# Reading a nanobody interface with a bacterial quinol monooxygenase

Target, a bacterial quinol monooxygenase: MARMVACAMAFFIFARFHARPGQEAAVADTLLEVLGPTREEPGCRSIHAFRSSRDAQLFYIHSRWNDEAAFDHHGGLPHTVRFVERLQPLLDHPLEVTRATQIG

Starting nanobody, numbered sequentially along the chain: EVQLVESGGGLVQPGGSLRLSCAASGFTFRVFWMSWVRQAPGKGLEWVAVISGFLGTTDYVDSVKGRFTISRDNAKKSLYLQMNSLRAEDTAVYYCARGSPWYDDDRGYVNVRGQGTLVTVSS

This is the structural model for those sequences.
């Protein structure tokens, strides 16, 4: 059957991190440390960390995964658990992710 | 090996109270959001309540707000559900559940759950 193959829709994660005052460098370091191990996961297609150009306390991660199950598996891995344990005390809010699919 | 063991279920009259407990082992308990989910006879799983690992932030399904209180003791690796003003509609098997290490917009997400404890509310 010669139907157009739909582009496989990857699964996306948006995460926002607002550092406590004075913890900006520690947040940046912690975000950078998780990138390598996460990129080595077979289910991770990409992951990048960002700092707001206007608010030095504000950071983001955008990541792309083979599917939702790959991201769920990621949440239980030792490097991810260590990342959350180190990061959460540095933030002024609960660590939160948003699950997304691409629409454009 | 992650283990979650629930206890405290039983038979109770409408208007009564029960306190459920969950003993957790095999993972870094304080990191994970934990929840209670329930399954009424012949129904699917329903999310009941969730609590954060670090700040104790909680949320509840509307039908139990004001009647149920979720709590945890990170030193004892234990999760609790205080259920007051019980109604027949609360009859279900209650499961202790481990969620994500982060707040997740899918409140019903369950990574691992226990074997459950039966709560029967009947006159």
């Amino acid at each position: 059957m010669a139907r157009m193959v739909a582009c496989a829709m990857a699964f996306f994660i948006f995460a926002r991190f607002h550092a406590r005052p004075g913890q900006e460098a520690a947040v940046a370091d912690t975000l950078l440390e998780v990138l390598g191990p996460t990129r080595e996961e077979p289910g991770c297609r990409s992951i990048h960390a960002f700092r707001s150009s206007r608010d030095a306390q504000l950071f983001y991660i955008h990541s792309r995964w083979n599917d939702e199950a790959a991201f769920d598996h990621h949440g239980g891995l030792p490097h991810t658990v260590r990342f959350v344990e180190r990061l959460q005390p540095l933030l002024d809010h609960p660590l939160e992710v948003t699950r997304a699919t691409q629409i454009g | 090996e992650v283990q979650l063991v629930e206890s405290g279920g039983g038979l109770v009259q409408p208007g009564g109270s029960l306190r459920l407990s969950c003993a957790a082992s095999g993972f870094t308990f304080r990191v994970f959001w934990m929840s209670w989910v329930r399954q009424a006879p012949g129904k699917g799983l329903e999310w009941v309540a969730v609590i954060s690992g670090f700040l104790g932030t909680t949320d509840y399904v509307d039908s139990v707000k004001g009647r149920f209180t979720i709590s945890r003791d990170n030193a004892k690796k234990s999760l609790y559900l205080q259920m007051n003003s019980l109604r027949a509609e609360d009859t279900a098997v209650y499961y202790c559940a481990r969620g994500s290490p982060w707040y997740d917009d899918d409140r019903g997400y369950v990574n691992v759950r226990g074997q459950g404890t039966l709560v029967t509310v009947s006159s």

All structures and binding outcomes here are computed, and none has been measured.

## The target's helices and the neighbouring strand

What happens when the binder takes V31A/Y109G, one mutation in CDR1 and one in CDR3?

Prediction: The pair scores below the starting design, which remains the baseline. The binder's V31 rests against target V81, V84 and E85, whereas alanine only grazes V81 and E85. Glycine also gives up the packing of Y109 against target D72. Both mutations remove contact surface, so either could be responsible.

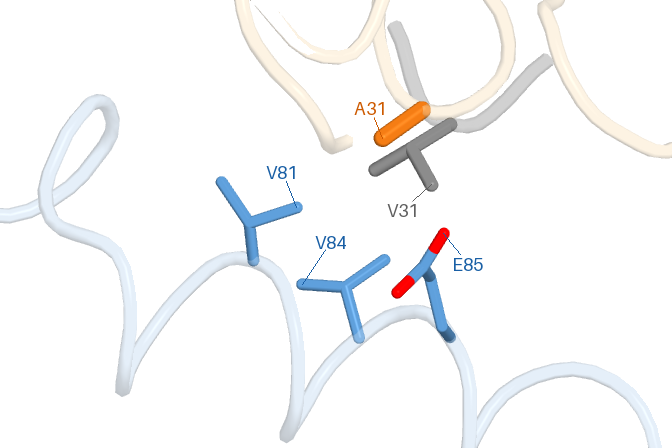
V31A beside target V81, V84 and E85, with the old side chain gray, the new one orange and target residues blue. Here and below, any dashes link polar atoms that lie close in one sampled model; some don't hold up in repeat predictions, and the text doesn't count them.

How does the binder fare with F54P in CDR2 and S100L/P101S in CDR3?

Prediction: It scores far below the baseline. Beforehand, F54 lies against target Q88, P101 meets target G75 and V84, and S100 just brushes target R99. The variant cannot be placed reliably, so its contacts are unknown. Proline restricts the backbone, and adding one while removing another may reshape both loops.

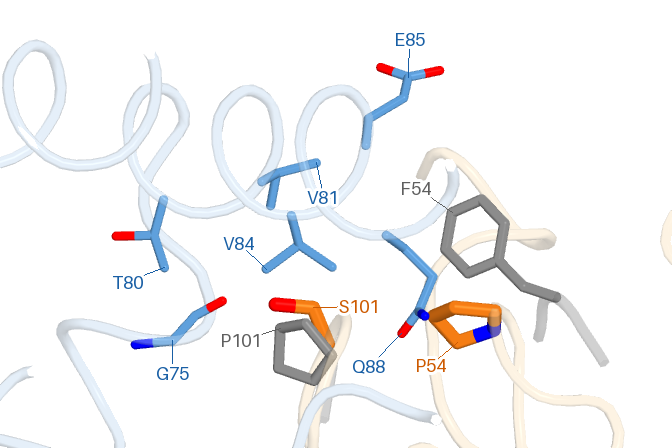
P101S and F54P laid onto the baseline pose, near target G75, V81, V84 and Q88.

What follows from R30N in CDR1 together with W102Y in CDR3?

Prediction: This step is predicted to be severely damaging. Neutral asparagine cannot keep the salt bridge from R30 to target E85. The binder's W102 spans target helix residues F71, G75, T80 and V84 and reaches across to L95 and V97; the smaller tyrosine misses T80 and V84. Binder D104 also stops packing against target R99. Lost charge pairing and poorer filling may both contribute.

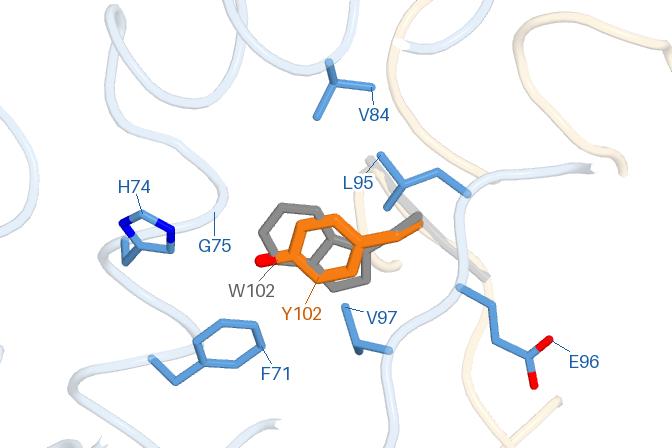
W102Y among target F71, G75, V84, L95 and V97.

Where does L55V/D104Y, changing CDR2 and CDR3, leave the design?

Prediction: It is predicted to be tolerated, scoring about level with the baseline, and is not carried forward. Valine loses the contact that L55 makes with target P94. Y104 trades a salt bridge to target R99 for packing against target F71, V97 and R99. Meanwhile, binder D106 takes over the bridge and binder Y109 gains a hydrogen bond to target D72. The gains and losses plausibly cancel.

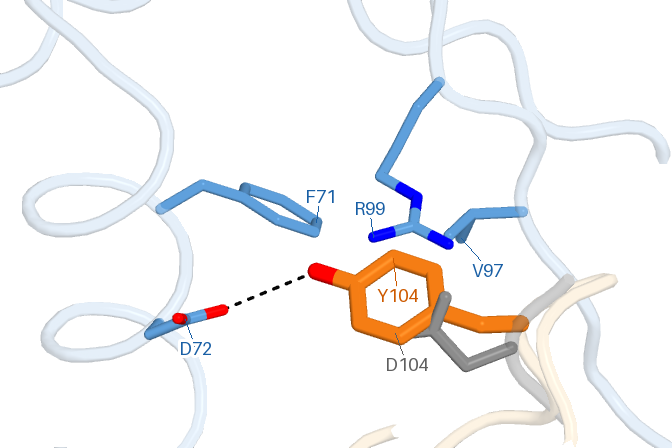
D104Y with target F71, D72, V97 and R99.

Suppose two CDR3 neighbours change together, as P101Y/W102M. What then?

Prediction: The variant scores far below the baseline. No dependable pose emerges. Compact P101 had fitted against target G75 and V84, and the broad ring of W102 touched those same residues. A bulky tyrosine beside a flexible methionine may be unable to reproduce that shape.

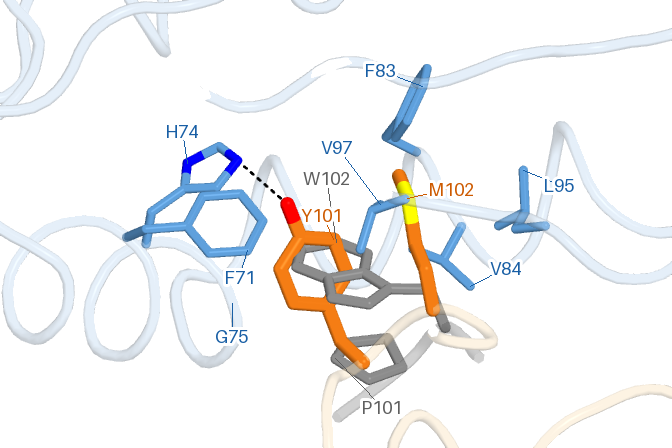
W102M and P101Y near target F71, G75, V84, L95 and V97.

What does V31F/F54S do, adding a ring to CDR1 and taking one from CDR2?

Prediction: The exchange is predicted to be damaging. Despite its size, F31 keeps only target E85, losing valine's hydrophobic partners V81 and V84. S54 lets go of target Q88, and binder P101 slips from target G75. Binder D105 gains contacts along target V97, T98 and R99, apparently too little to compensate.

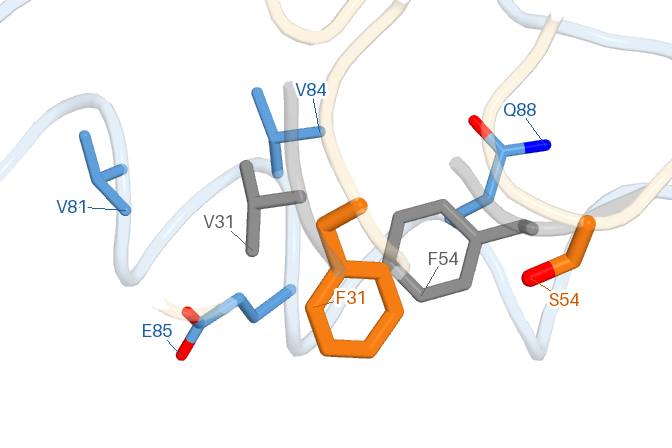
V31F and F54S facing target V81, V84, E85 and Q88.

And F54Q/W102Q/D105Y, spread over CDR2 and CDR3?

Prediction: Together they score far below the baseline. Polar glutamines replace the ring against target Q88 and the ring between the target's helices and strand, while tyrosine replaces an aspartate that only skims target V97, T98 and R99. The resulting pose is too uncertain to interpret. Losing W102 is a reasonable suspect, although this step does not isolate it.

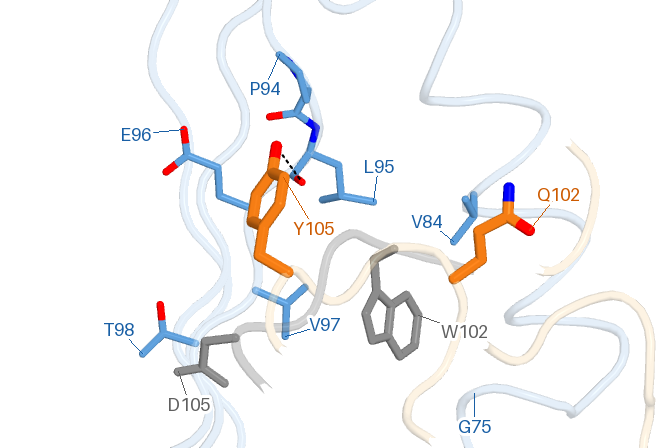
W102Q and D105Y with target G75, V84, L95, V97 and T98.

Within CDR1 alone, what is the effect of V31A/F32Y?

Prediction: The combination is predicted to be damaging. Both original side chains press on target V81. Now A31 scarcely reaches it, and Y32 makes only glancing contact with target G75 and G76. Binder D105 again gains a hold on the target strand without rescuing the design. The patch around target V81 seems to prefer close-fitting nonpolar partners.

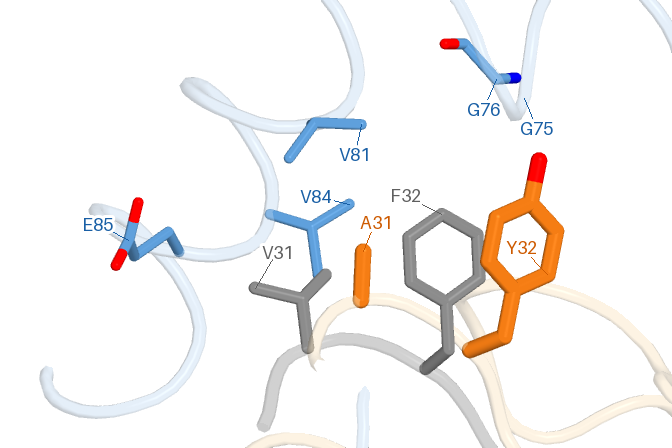
V31A and F32Y beside target G75, G76, V81, V84 and E85.

## From target E85 to the P94 loop

What comes of L55Y in CDR2 with R107P in CDR3?

Prediction: This step is predicted to be advantageous and becomes the baseline. Leucine packed only against target P94. Tyrosine lies against target Q88, H93 and P94 and hydrogen-bonds to the backbone of Q88 and H93. A ring bearing a hydroxyl suits a loop that offers both packing surface and exposed backbone.

Elsewhere, binder W33 now meets target P94, binder F54 meets target P89, and binder D105 forms a backbone hydrogen bond with target V97. Position 107 has no lasting contact before or after. The contacts therefore point to Y55, though proline could help by stiffening CDR3.

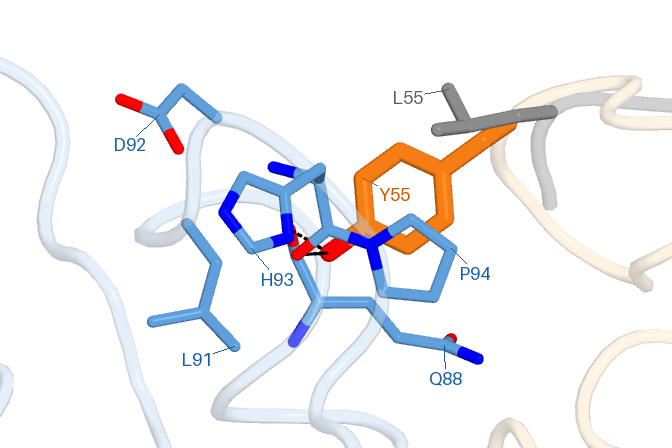
L55Y with target Q88, L91, D92, H93 and P94.

On that background, how do the CDR1 mutations R30K/W33F perform?

Prediction: They score above the baseline, and both are carried forward. Lysine preserves the salt bridge to target E85, packs against it, and adds a backbone hydrogen bond with target Q88. F33 keeps the contact with target P94 using a smaller ring. Binder Y55 gains packing against target D92 but loses its bond to H93. Keeping each residue's chemistry while changing its shape may refine the fit.

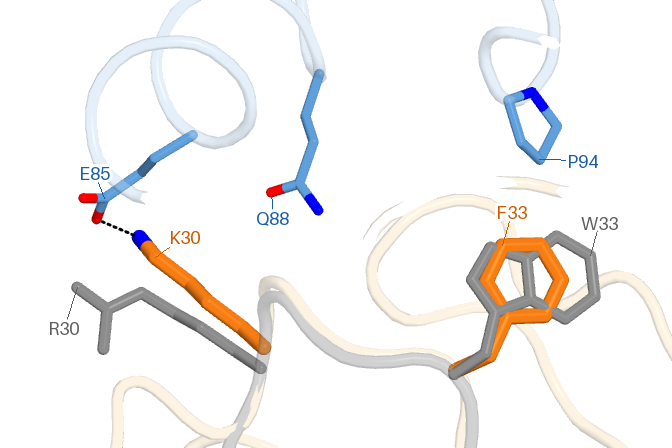
R30K and W33F near target E85, Q88 and P94.

## CDR3 against the helices

What if two CDR3 side chains shrink, as in P101A/D104S?

Prediction: The result scores below the baseline. Alanine retains target V84 but loses G75. Serine cannot replace the salt bridge from D104 to target R99, and makes only faint contact with V97 and R99. Unlike in the step containing D104Y, no substitute bridge appears, which may help explain the difference.

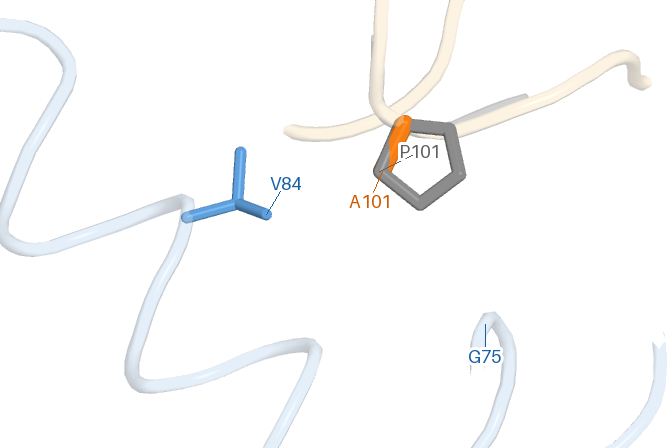
P101A opposite target G75 and V84.

How about P101I/Y109F in the same loop?

Prediction: This pair is predicted to be damaging. Isoleucine keeps target G75 and V84 and adds T80 and V81, while binder T28 loses its own contact with V81. F109 still leans on target D72. These contacts do not clearly explain the decline. Every variant replacing P101 scores lower, which suggests that its backbone constraint matters, but each carries another mutation too.

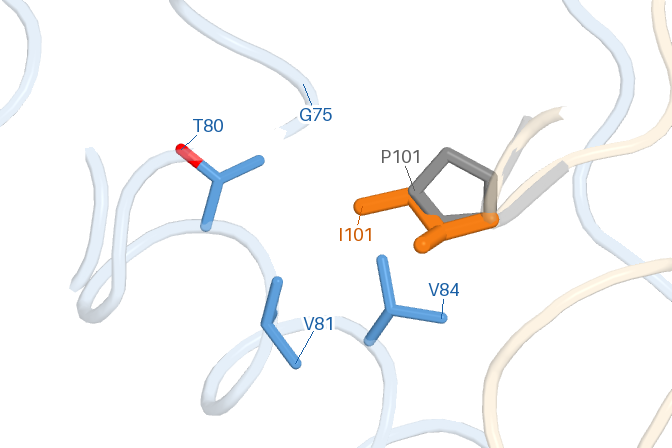
P101I among target G75, T80, V81 and V84.

## CDR2 and its aromatic neighbours

What does CDR2 make of Y55L/T57I?

Prediction: The design scores below the baseline. Back to leucine, position 55 loses its hydrogen bond to the backbone of target Q88 and its packing against Q88 and L91 through P94, leaving a light touch on P94. I57 meets P94 more firmly than threonine did, but binder K30 loses its bond to Q88. Because P107 is still present, this supports a contribution from Y55 to the earlier gain.

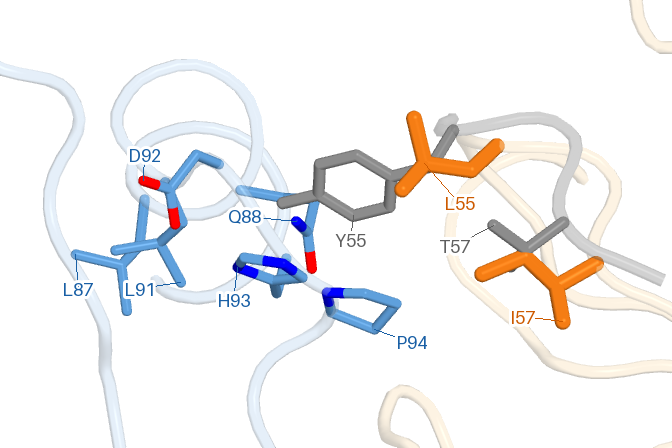
Y55L and T57I beside target Q88, L91, D92, H93 and P94.

What happens with F54W/W102N, putting a tryptophan into CDR2 and removing one from CDR3?

Prediction: It is predicted to be highly damaging. In the baseline, F54 covers target Q88 and P89, and W102 fills the largely nonpolar site lined by target F71, V84, L95 and V97. The variant has no trustworthy pose. Small, polar asparagine seems a poor match for that site, and the effect of W54 cannot be separated out.

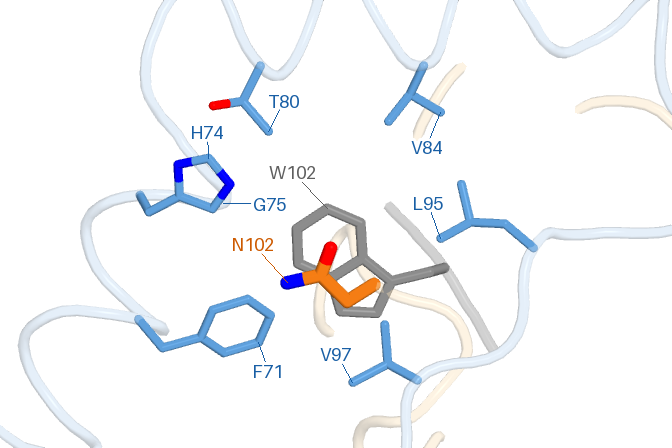
W102N laid onto the baseline pose, among target F71, H74, V84, L95 and V97.

Where does F33L/Y55W, in CDR1 and CDR2, land?

Prediction: It scores below the baseline. L33 falls away from target P94. W55 still covers target L91 through P94 but loses both packing and hydrogen bonding at Q88, as binder K30 loses its bond there. In CDR3, W102 and D104 gain contacts with target H74 and V97 respectively, while Y103 loses its backbone bond to target L95 and its packing against E96. Covering the loop with a ring may not be enough.

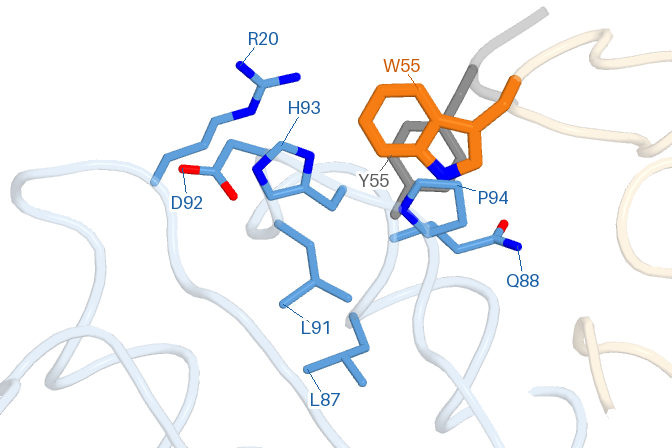
Y55W near target R20, Q88, L91, D92, H93 and P94.

What about Y55R/T57I, which brings a positive charge into CDR2?

Prediction: This step scores far below the baseline. Arginine hydrogen-bonds to the backbone of target L91 and D92, but gives up tyrosine's packing and sits close to the positively charged target R20. I57 again meets target P94, binder K30 again loses its bond to Q88, and binder Y109 gains one to target D72. The milder Y55L/T57I differs only at position 55, so the extra cost belongs to arginine, plausibly through charge repulsion.

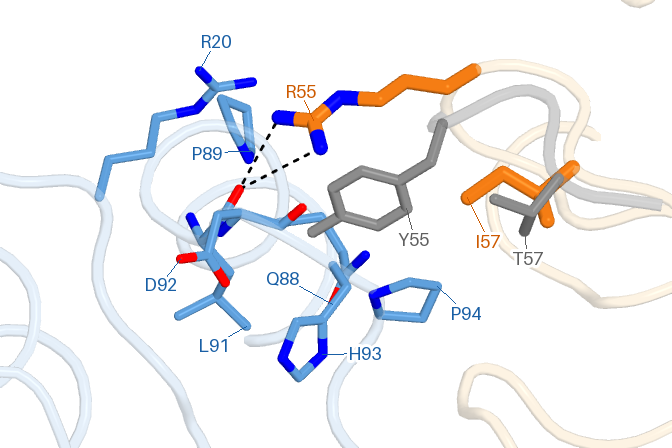
Y55R and T57I with target R20, Q88, L91, D92 and P94.

## CDR3 along the target strand

How does CDR3 respond to S100G/Y103R/V110I?

Prediction: The trio is predicted to be advantageous and becomes the baseline. R103 keeps tyrosine's backbone hydrogen bonds with target L95 and V97 and its packing against E96. A positive charge may suit that acidic neighbour, though no salt bridge is modelled. G100 gives up a faint contact with target R99, and position 110 has no steady contact in either form.

Around them, binder W102 gains target H74, and binder Y109 gains a hydrogen bond to target D72 and packing against R99, while binder K30 loses its bond to Q88. The loop may settle more favorably, but no single mutation can take the credit.

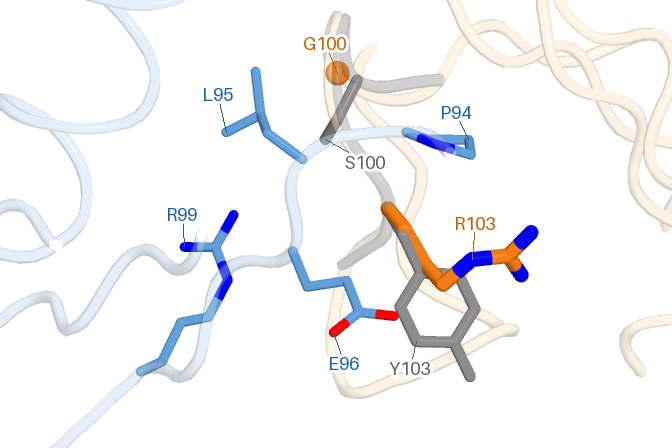
Y103R and S100G beside target P94, L95, E96 and R99.

## The whole interface

The best design carries R30K/W33F/L55Y/S100G/Y103R/R107P/V110I. It scores far above the starting nanobody, and its interface is predicted with confidence.

Final sequence: EVQLVESGGGLVQPGGSLRLSCAASGFTFKVFFMSWVRQAPGKGLEWVAVISGFYGTTDYVDSVKGRFTISRDNAKKSLYLQMNSLRAEDTAVYYCARGGPWRDDDPGYINVRGQGTLVTVSS

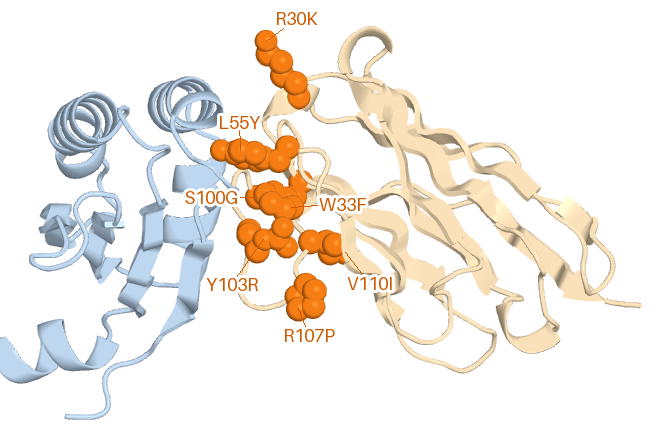
The whole final complex, with the target pale blue, the binder pale orange and side chains that differ from the start as orange spheres.

What, then, does this target want from a binder? The predictions favor a CDR3 built around tryptophan at 102, spanning the target's helices and strand, with proline at 101 beside it. Binder positions 103 and 105 pair through their backbones with the target around V97, and either tyrosine or arginine at 103 supports that pairing. An acidic side chain such as D104 answers target R99, while Y109 meets target D72.

In CDR1, the favored arrangement is a positive charge at 30 for target E85, valine at 31 and phenylalanine at 32 against target V81, and an aromatic ring at 33 against target P94. In CDR2, it is phenylalanine at 54 over target Q88 and P89, and tyrosine at 55 for both loop packing and backbone hydrogen bonds.

The predictions argue against replacing W102 or P101, shrinking or enlarging V31, leaving target R99 without an acidic partner, and bringing positive charge near target R20. Because the mutations come in groups, most of these preferences are inferences from recurring patterns.